Side-chain substitutions in a minibinder against PTS sugar transporter subunit IIA

The site on this target, a PTS sugar transporter subunit IIA from the PVC group, poses a problem of mixed chemistry. Nonpolar side chains on a helix and nearby loops offer surface to bury, but they lie among charged groups and exposed backbone that need water or a hydrogen-bonding partner. A binder has to cover the former without stranding the latter.

Target sequence: MKIFSYLDERLIFLLDAPSKEEALDTLVSKTISILQLPEGERFHQAILDREKIVSTGIGMGVAIPHAKLNSYSNFFVTLGILNKGVDWNALDNAPVRFVFLIGGPADRQTEYLKILSTLTVALRDEELRKQLISSTSAQEVLKFFEEL

Starting binder: MERERERERERGLEALRDLVVRFFARDLGMSERTIRAEVENDADGAIGRMVRATAEYFYDRYYR

Backbone model:
């Protein structure tokens, strides 16, 4: 699996957010609007509800907020690169710089796990993380994932 | 000396793997036992790779 196939230039954002809540609201709202998601308000609430269970900050500056709805047919990934680290109560207690917002169908758990695994393995690479931080456009970001 | 350092690394990674398994169990809504079974029975599968990459990150960060 190549994570590049799940990324979309329109869904890669370089943004400045003062808090976890602001970052999530911005990324979810943009995703709903760009993809014209059905049940957008339900998706938004599901993301927030999931984040309340346990932070999705897995370490490495990475968070993976996610929600799955039966009405969705395919997985989609929105990437937010935060100009400044944001407190996410992450597993390694480090600020989050990379937010991978994942949405998709509720009945394809194996595909979801493959997306998570591929992201986690890729972002273990410190050089990739440095390249993402120094990026100035969505297209530049997408190119780094294509080269994986 | 090298054999002992390898065993120390493995023990450290095992402890970190337990922490990581607990995190992903809560994240995925799966039991810890199920995730451990996936790691043990299919180490190069999606769950196995994810747990290993995360545990190795934490080992390098805290134990060098």

The 64-residue binder meets the site with helices 1 and 3. Every structure and outcome here is computed by a predictive model, and no binding was measured. Each mutant is made from, and compared with, the best design so far.

Mutant 1. D60R and R61Q, together in binder helix 3, are predicted to impair binding severely. D60 forms a salt bridge with target R124, while R61 only grazes target D92 and A94. The mutant has no reliable docked position. Placing one arginine opposite another is a plausible cause, although the substitutions are not tested separately. Neither is kept.

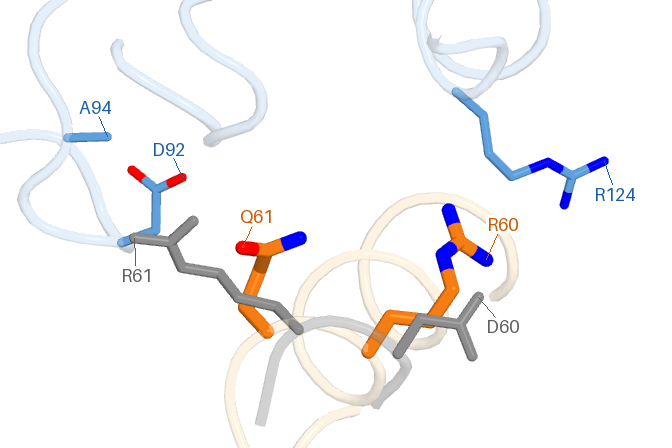
D60R and R61Q near target D92, A94 and R124, with old side chains in gray, new ones in orange and target residues in blue. Only one of the repeated predictions is pictured each time, with dashes for its possible hydrogen bonds; only those that persist from model to model count as bonds in the text.

Mutant 2. With T54L in helix 3, predicted affinity increases. The small, polar threonine hardly reaches target I58 and T120, whereas leucine packs against target M60 and T120. Binder M50 and A53 lose contact with T120, and binder A46 with target K114, but better filling of a nonpolar space probably outweighs these losses. L54 is carried forward.

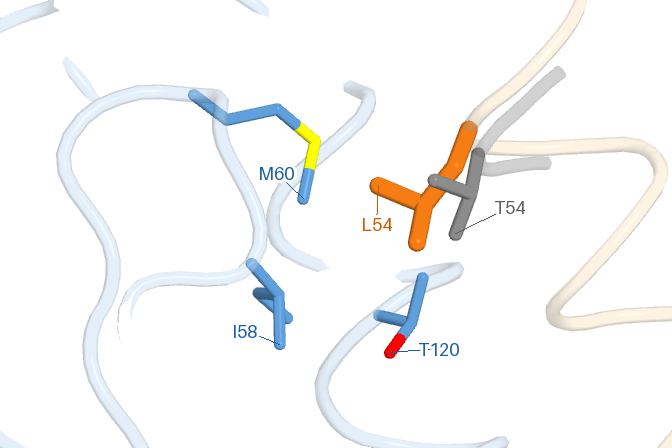
T54L with target I58, M60 and T120.

Mutant 3. The mutant carrying L19M in helix 1 and A46P in helix 3 is superior by the score. Alanine 46 touches target L113, and proline reaches both L113 and K114. At position 19, leucine's contact with target L91 gives way to no consistent contact, though the methionine does rest on L91 in later models. This comparison cannot divide the credit, and both substitutions are kept.

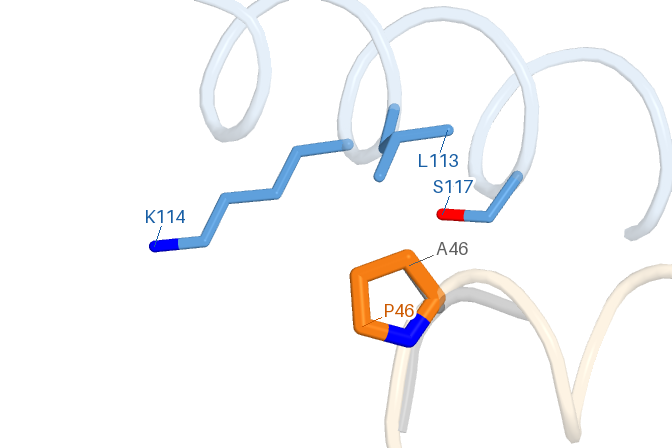
A46P with target L113, K114 and S117.

Mutant 4. F58Y in helix 3 leaves predicted binding essentially unchanged. Phenylalanine lies against target G59, L91 and D92. Tyrosine retains the packing on L91 and D92 and adds hydrogen bonds to the backbone of target I58 and D92. Such bonds may only repay the cost of taking polar groups out of water. F58 stays.

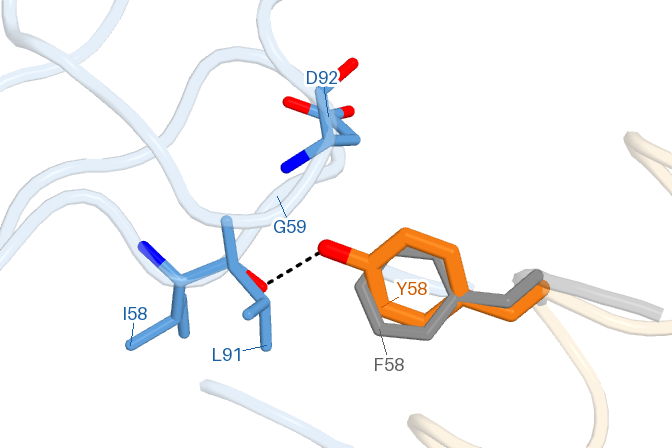
F58Y with target I58, G59, L91 and D92.

Mutant 5. F23G in helix 1 is expected to give a much weaker binder. The phenylalanine ring covers target V54, I58 and L91, and glycine makes no lasting contact. Hydrogen bonds from binder R26 to the target I53 backbone and from binder Y57 to target D92 also disappear. Removing the ring probably leaves a gap, and glycine tends to destabilize helices. The substitution is dropped.

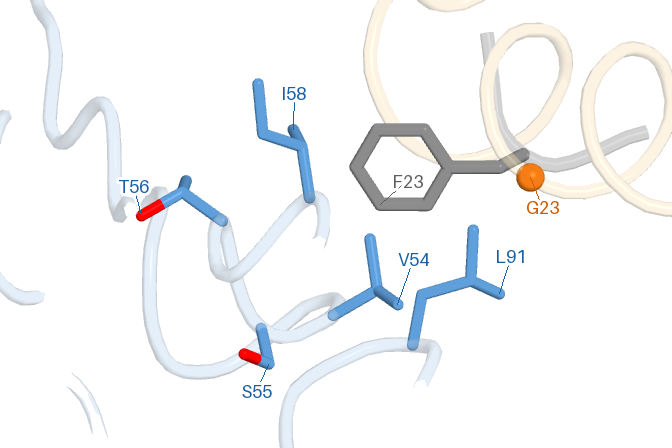
F23G with target V54, T56, I58 and L91.

Mutant 6. F23H, at the same position, is predicted to improve binding. Histidine holds on to target V54 and L91 but gives up I58, while binder F24 gains packing on target I58 and L116. Binder Y57 loses its hydrogen bond to target D92. A smaller, more polar ring may suit this loop surface while letting its neighbor settle closer. H23 joins the best design so far.

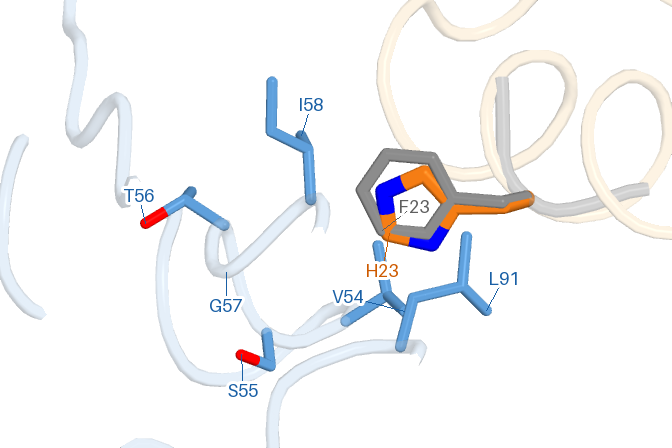
F23H with target V54, T56, I58 and L91.

Mutant 7. When G12H in helix 1 is combined with M50I in helix 3, predicted affinity increases. Neither residue at position 12 contacts the target steadily. Isoleucine 50 sits on target L116, S117 and T120, just as methionine does, and binder A53 loses contact with target V121. The contacts do not explain the gain, though replacing glycine could steady the helix and isoleucine has less flexibility to lose on binding. Both are carried forward.

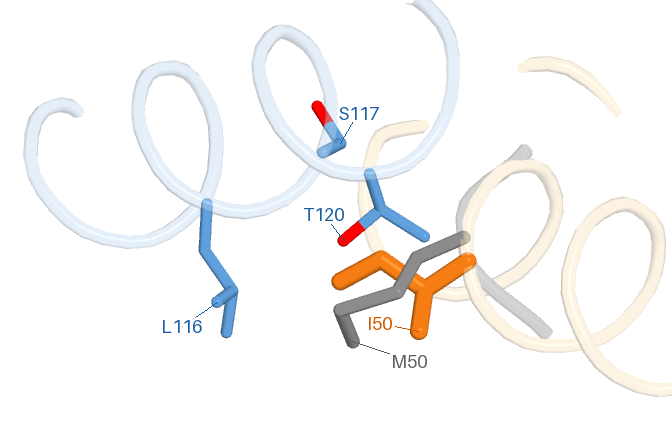
M50I with target L116, S117 and T120.

Mutant 8. Pairing D27S in helix 1 with the reversion I50M reduces predicted binding. D27 makes only glancing contacts here, including with target R50 and H66, and serine 27 hydrogen-bonds to those two through backbone atoms. Methionine 50 meets the same target residues as isoleucine. Packing shifts elsewhere, with binder F24 leaving target L116 and binder L28 moving from target L113 to L116. Losing an acid near target R50 could matter, as could the reversion, and neither is kept.

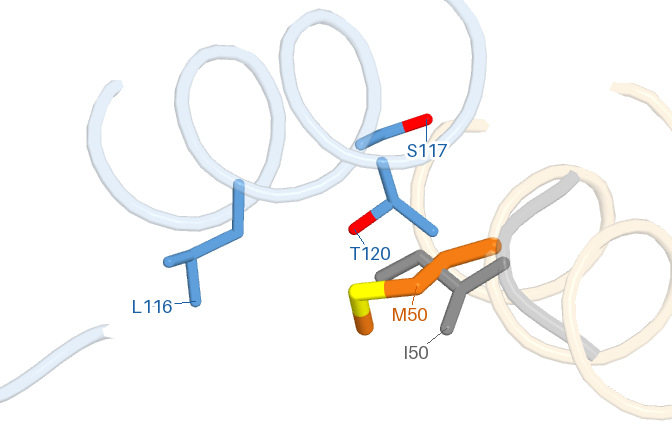
I50M with target L116, S117 and T120.

Mutant 9. I50F is far inferior by the score. Phenylalanine still contacts target L116, S117 and T120, but binder F24 loses L116 and binder R26 loses its hold on target I53 and V54. New hydrogen bonds from binder D27 and L28 to target H66 and Q109 do not compensate. The ring is probably too bulky for a space that accepts isoleucine or methionine, and so displaces helix 1. I50 remains.

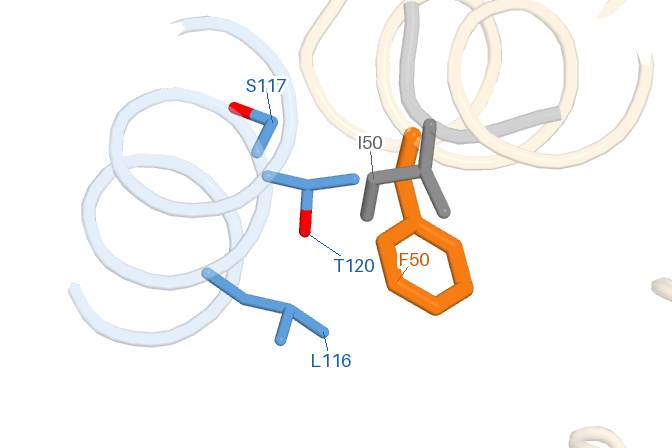
I50F with target L116, S117 and T120.

Mutant 10. Predicted binding barely moves with R26K in helix 1. Arginine packs on target V54 and hydrogen-bonds to the target I53 backbone, while lysine keeps only the packing. That hydrogen bond therefore seems to contribute little, and either long side chain can cover the valine. R26 is retained.

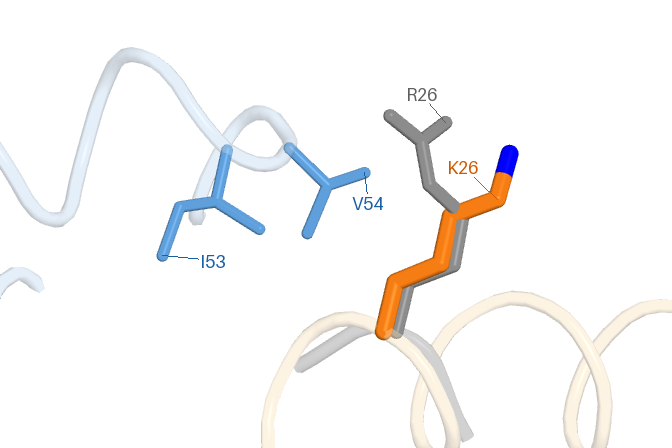
R26K with target I53 and V54.

Mutant 11. With H23L, predicted affinity decreases sharply. Histidine spans target V54 and L91, but leucine reaches only L91. Binder F24 also loses target L116 and binder R26 its bond to the target I53 backbone, although a few contacts form elsewhere. Taken with the glycine and phenylalanine results, this suggests that the position needs a flat ring more than it needs hydrophobicity. H23 stays.

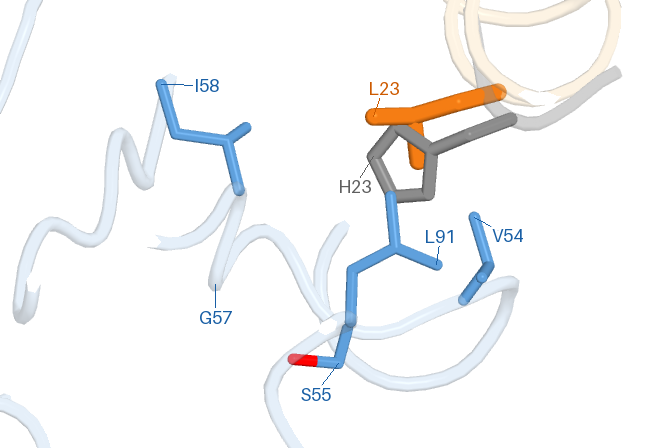
H23L with target V54, I58 and L91.

Mutant 12. P46L and A53E, both in helix 3, are expected to make a weaker binder. Leucine 46 contacts target L113 and K114 as proline does. A53 has a backbone hydrogen bond with target R124, and glutamate instead forms a salt bridge with R124 and packs on target V121. The contacts look favorable and do not account for the decline, which could come from either substitution. Both are discarded.

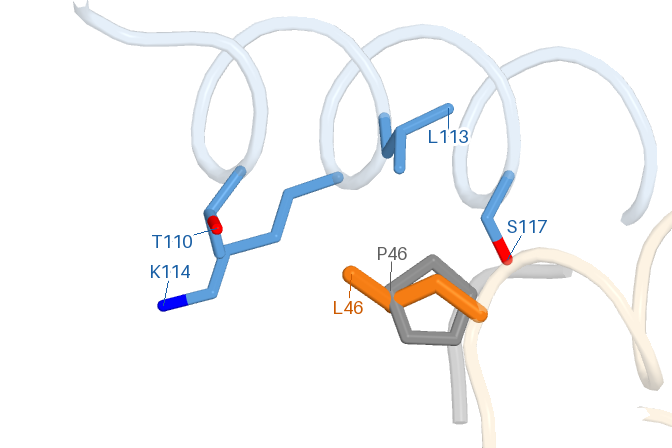
P46L with target T110, L113, K114 and S117.

Mutant 13. I47E with R61I, again in helix 3, is predicted to impair binding greatly. I47 rests on target L113 and R61 brushes target D92 and A94, but the model cannot place the mutant with confidence. Forcing a charge against leucine is a likely problem. However, R61 is also replaced in mutant 1, which has the same difficulty, so a role for it cannot be excluded. Neither substitution is kept.

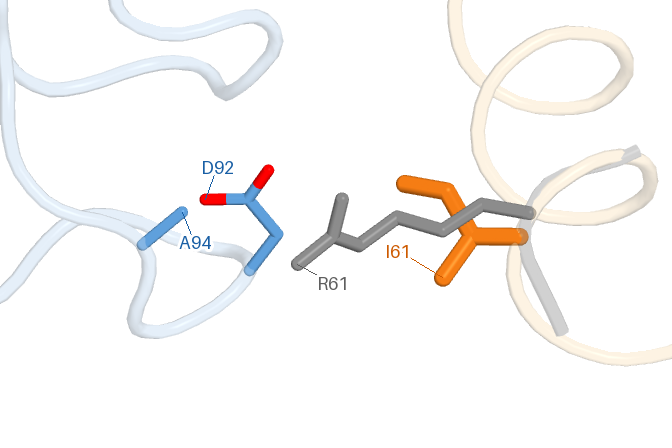
R61I near target D92 and A94, with the mutant laid onto the earlier design's pose.

Mutant 14. The reversion P46A is about equal by the score. Alanine keeps the contact with target L113 and loses the one with K114, which appears dispensable. This hints that L19M contributed to the gain in mutant 3, although the binder has changed since then. P46 remains in place.

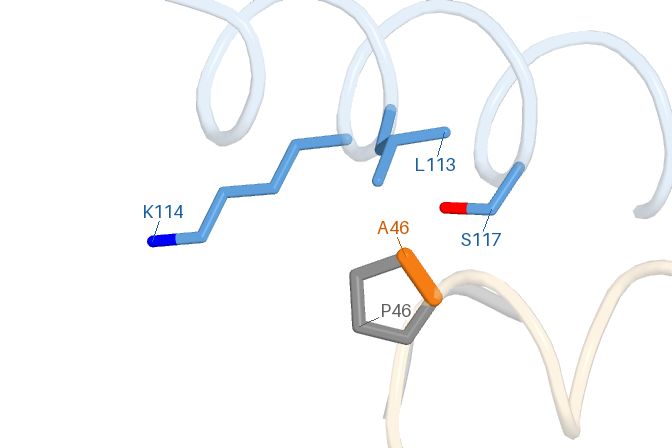
P46A with target L113, K114 and S117.

Mutant 15. Predicted binding is greatly reduced by R49Q and F58P in helix 3. Position 49 trades packing on target V121 for a hydrogen bond to target S117. Position 58 loses its contacts with target G59, L91 and D92, while binder Y57 picks up target R129 and binder L54 picks up target I58. Proline removes the ring and probably distorts the helix, making it the likelier cause, but the pair is not separated. Both are dropped.

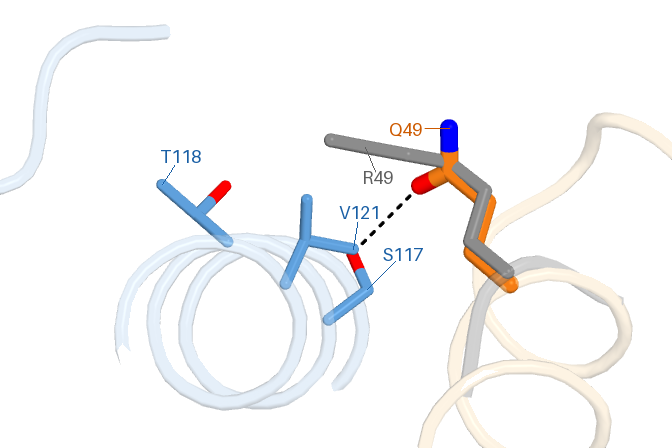
R49Q with target S117, T118 and V121.

Mutant 16. Y57F in helix 3 has no appreciable effect on predicted affinity. Both rings lie on target M60, and phenylalanine also touches target R124. The tyrosine hydroxyl seems unnecessary, consistent with the earlier loss of the hydrogen bond to target D92. Y57 is kept.

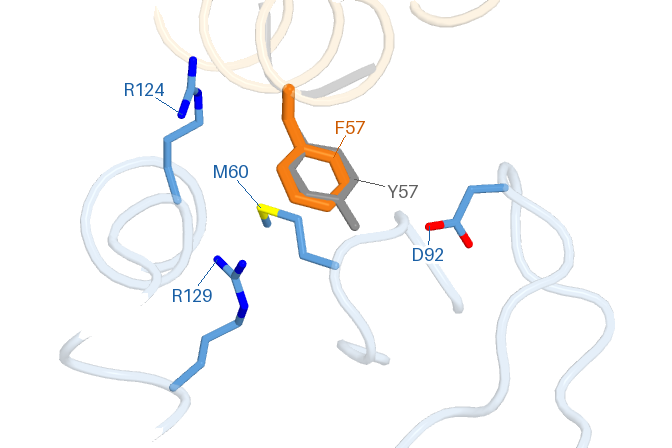
Y57F with target M60, D92, R124 and R129.

Mutant 17. P46W is inferior by the score. Tryptophan adds target S117 to proline's contacts with L113 and K114. Binder D27 and L54 gain contacts too, but binder R49 loses target V121. Since alanine and proline perform alike, and the mutant containing leucine also falls behind, this position probably has room only for a small residue. P46 stays.

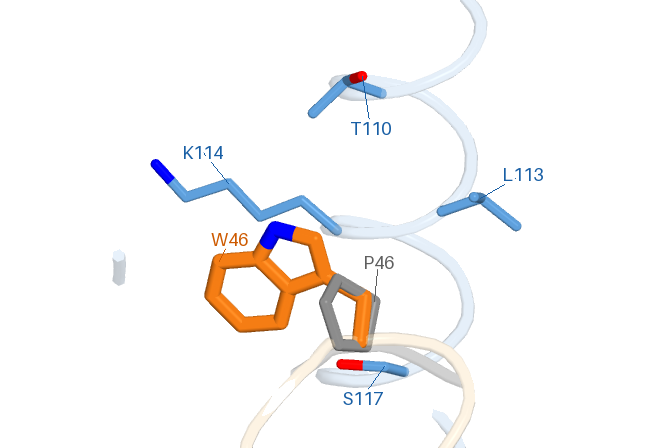
P46W with target T110, L113, K114 and S117.

Mutant 18. With M19I in helix 1, predicted binding is about the same. Both side chains pack against target L91, suggesting that this nonpolar contact tolerates some variation in shape. M19 is retained.

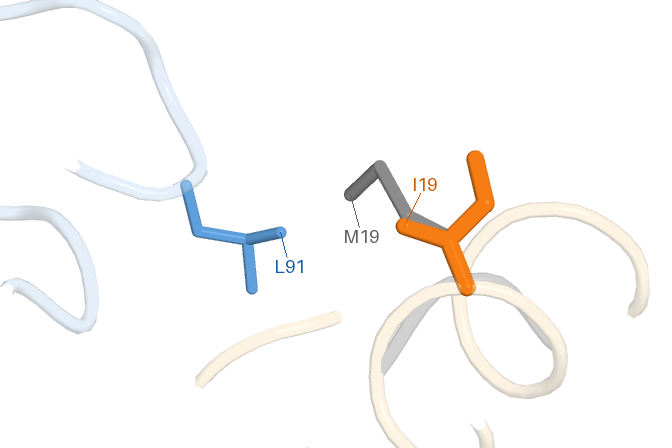
M19I with target L91.

Mutant 19. Combining M19R in helix 1 with Y57N in helix 3 decreases predicted affinity. Arginine 19 replaces packing on target L91 with a hydrogen bond to its backbone. Asparagine 57 still touches target M60, and binder A53 and L54 gain packing on target R124 and I58, respectively. Each substitution puts a more polar group against a nonpolar side chain, so either could be responsible. Neither is carried forward.

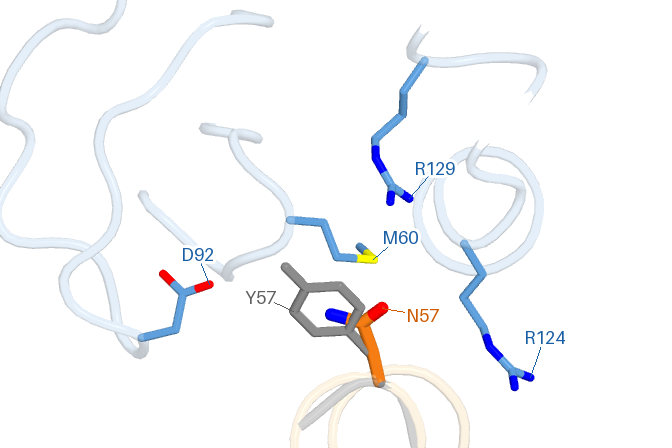
Y57N with target M60, D92, R124 and R129.

The best design overall is mutant 7, which carries G12H, L19M, F23H, A46P, M50I and T54L. It is expected to be a much stronger binder than the starting design, and its interface is modelled with confidence.

Final binder: MERERERERERHLEALRDMVVRHFARDLGMSERTIRAEVENDADGPIGRIVRALAEYFYDRYYR

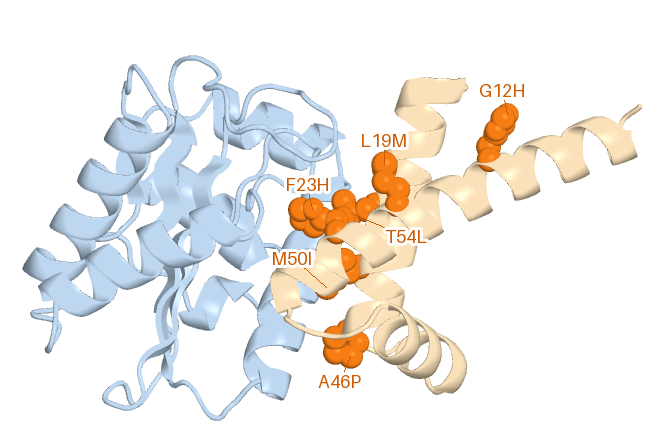
The final complex, with the target in pale blue, the binder in pale orange and side chains that differ from the start as orange spheres.

For this target, the predictions favor well-fitted side chains over extra bulk or extra hydrogen bonds. On binder helix 1, they favor a ring at position 23, preferably histidine, across target V54 and L91. Methionine or isoleucine at 19 also covers L91, and arginine or lysine at 26 covers V54. Binder F24 and L28, which are never varied, supply nonpolar contacts with target I58, L116 and L113.

On binder helix 3, the predictions favor a small residue at 46, isoleucine at 50 against target L116, S117 and T120, and leucine at 54 against target M60 and T120. Phenylalanine or tyrosine serves at both 57 and 58, over target M60 and the L91–D92 loop respectively. Binder I47 on target L113, the salt bridge from binder D60 to target R124, and binder R61 are prudent to keep, though the evidence comes only from paired substitutions.

The clearest things to avoid are glycine or leucine at binder position 23, phenylalanine at 50 and tryptophan at 46. Less certainly, the predictions also disfavor proline at 58, a positive charge facing target R124, and charged or small polar residues where the binder covers target L91, L113 and M60.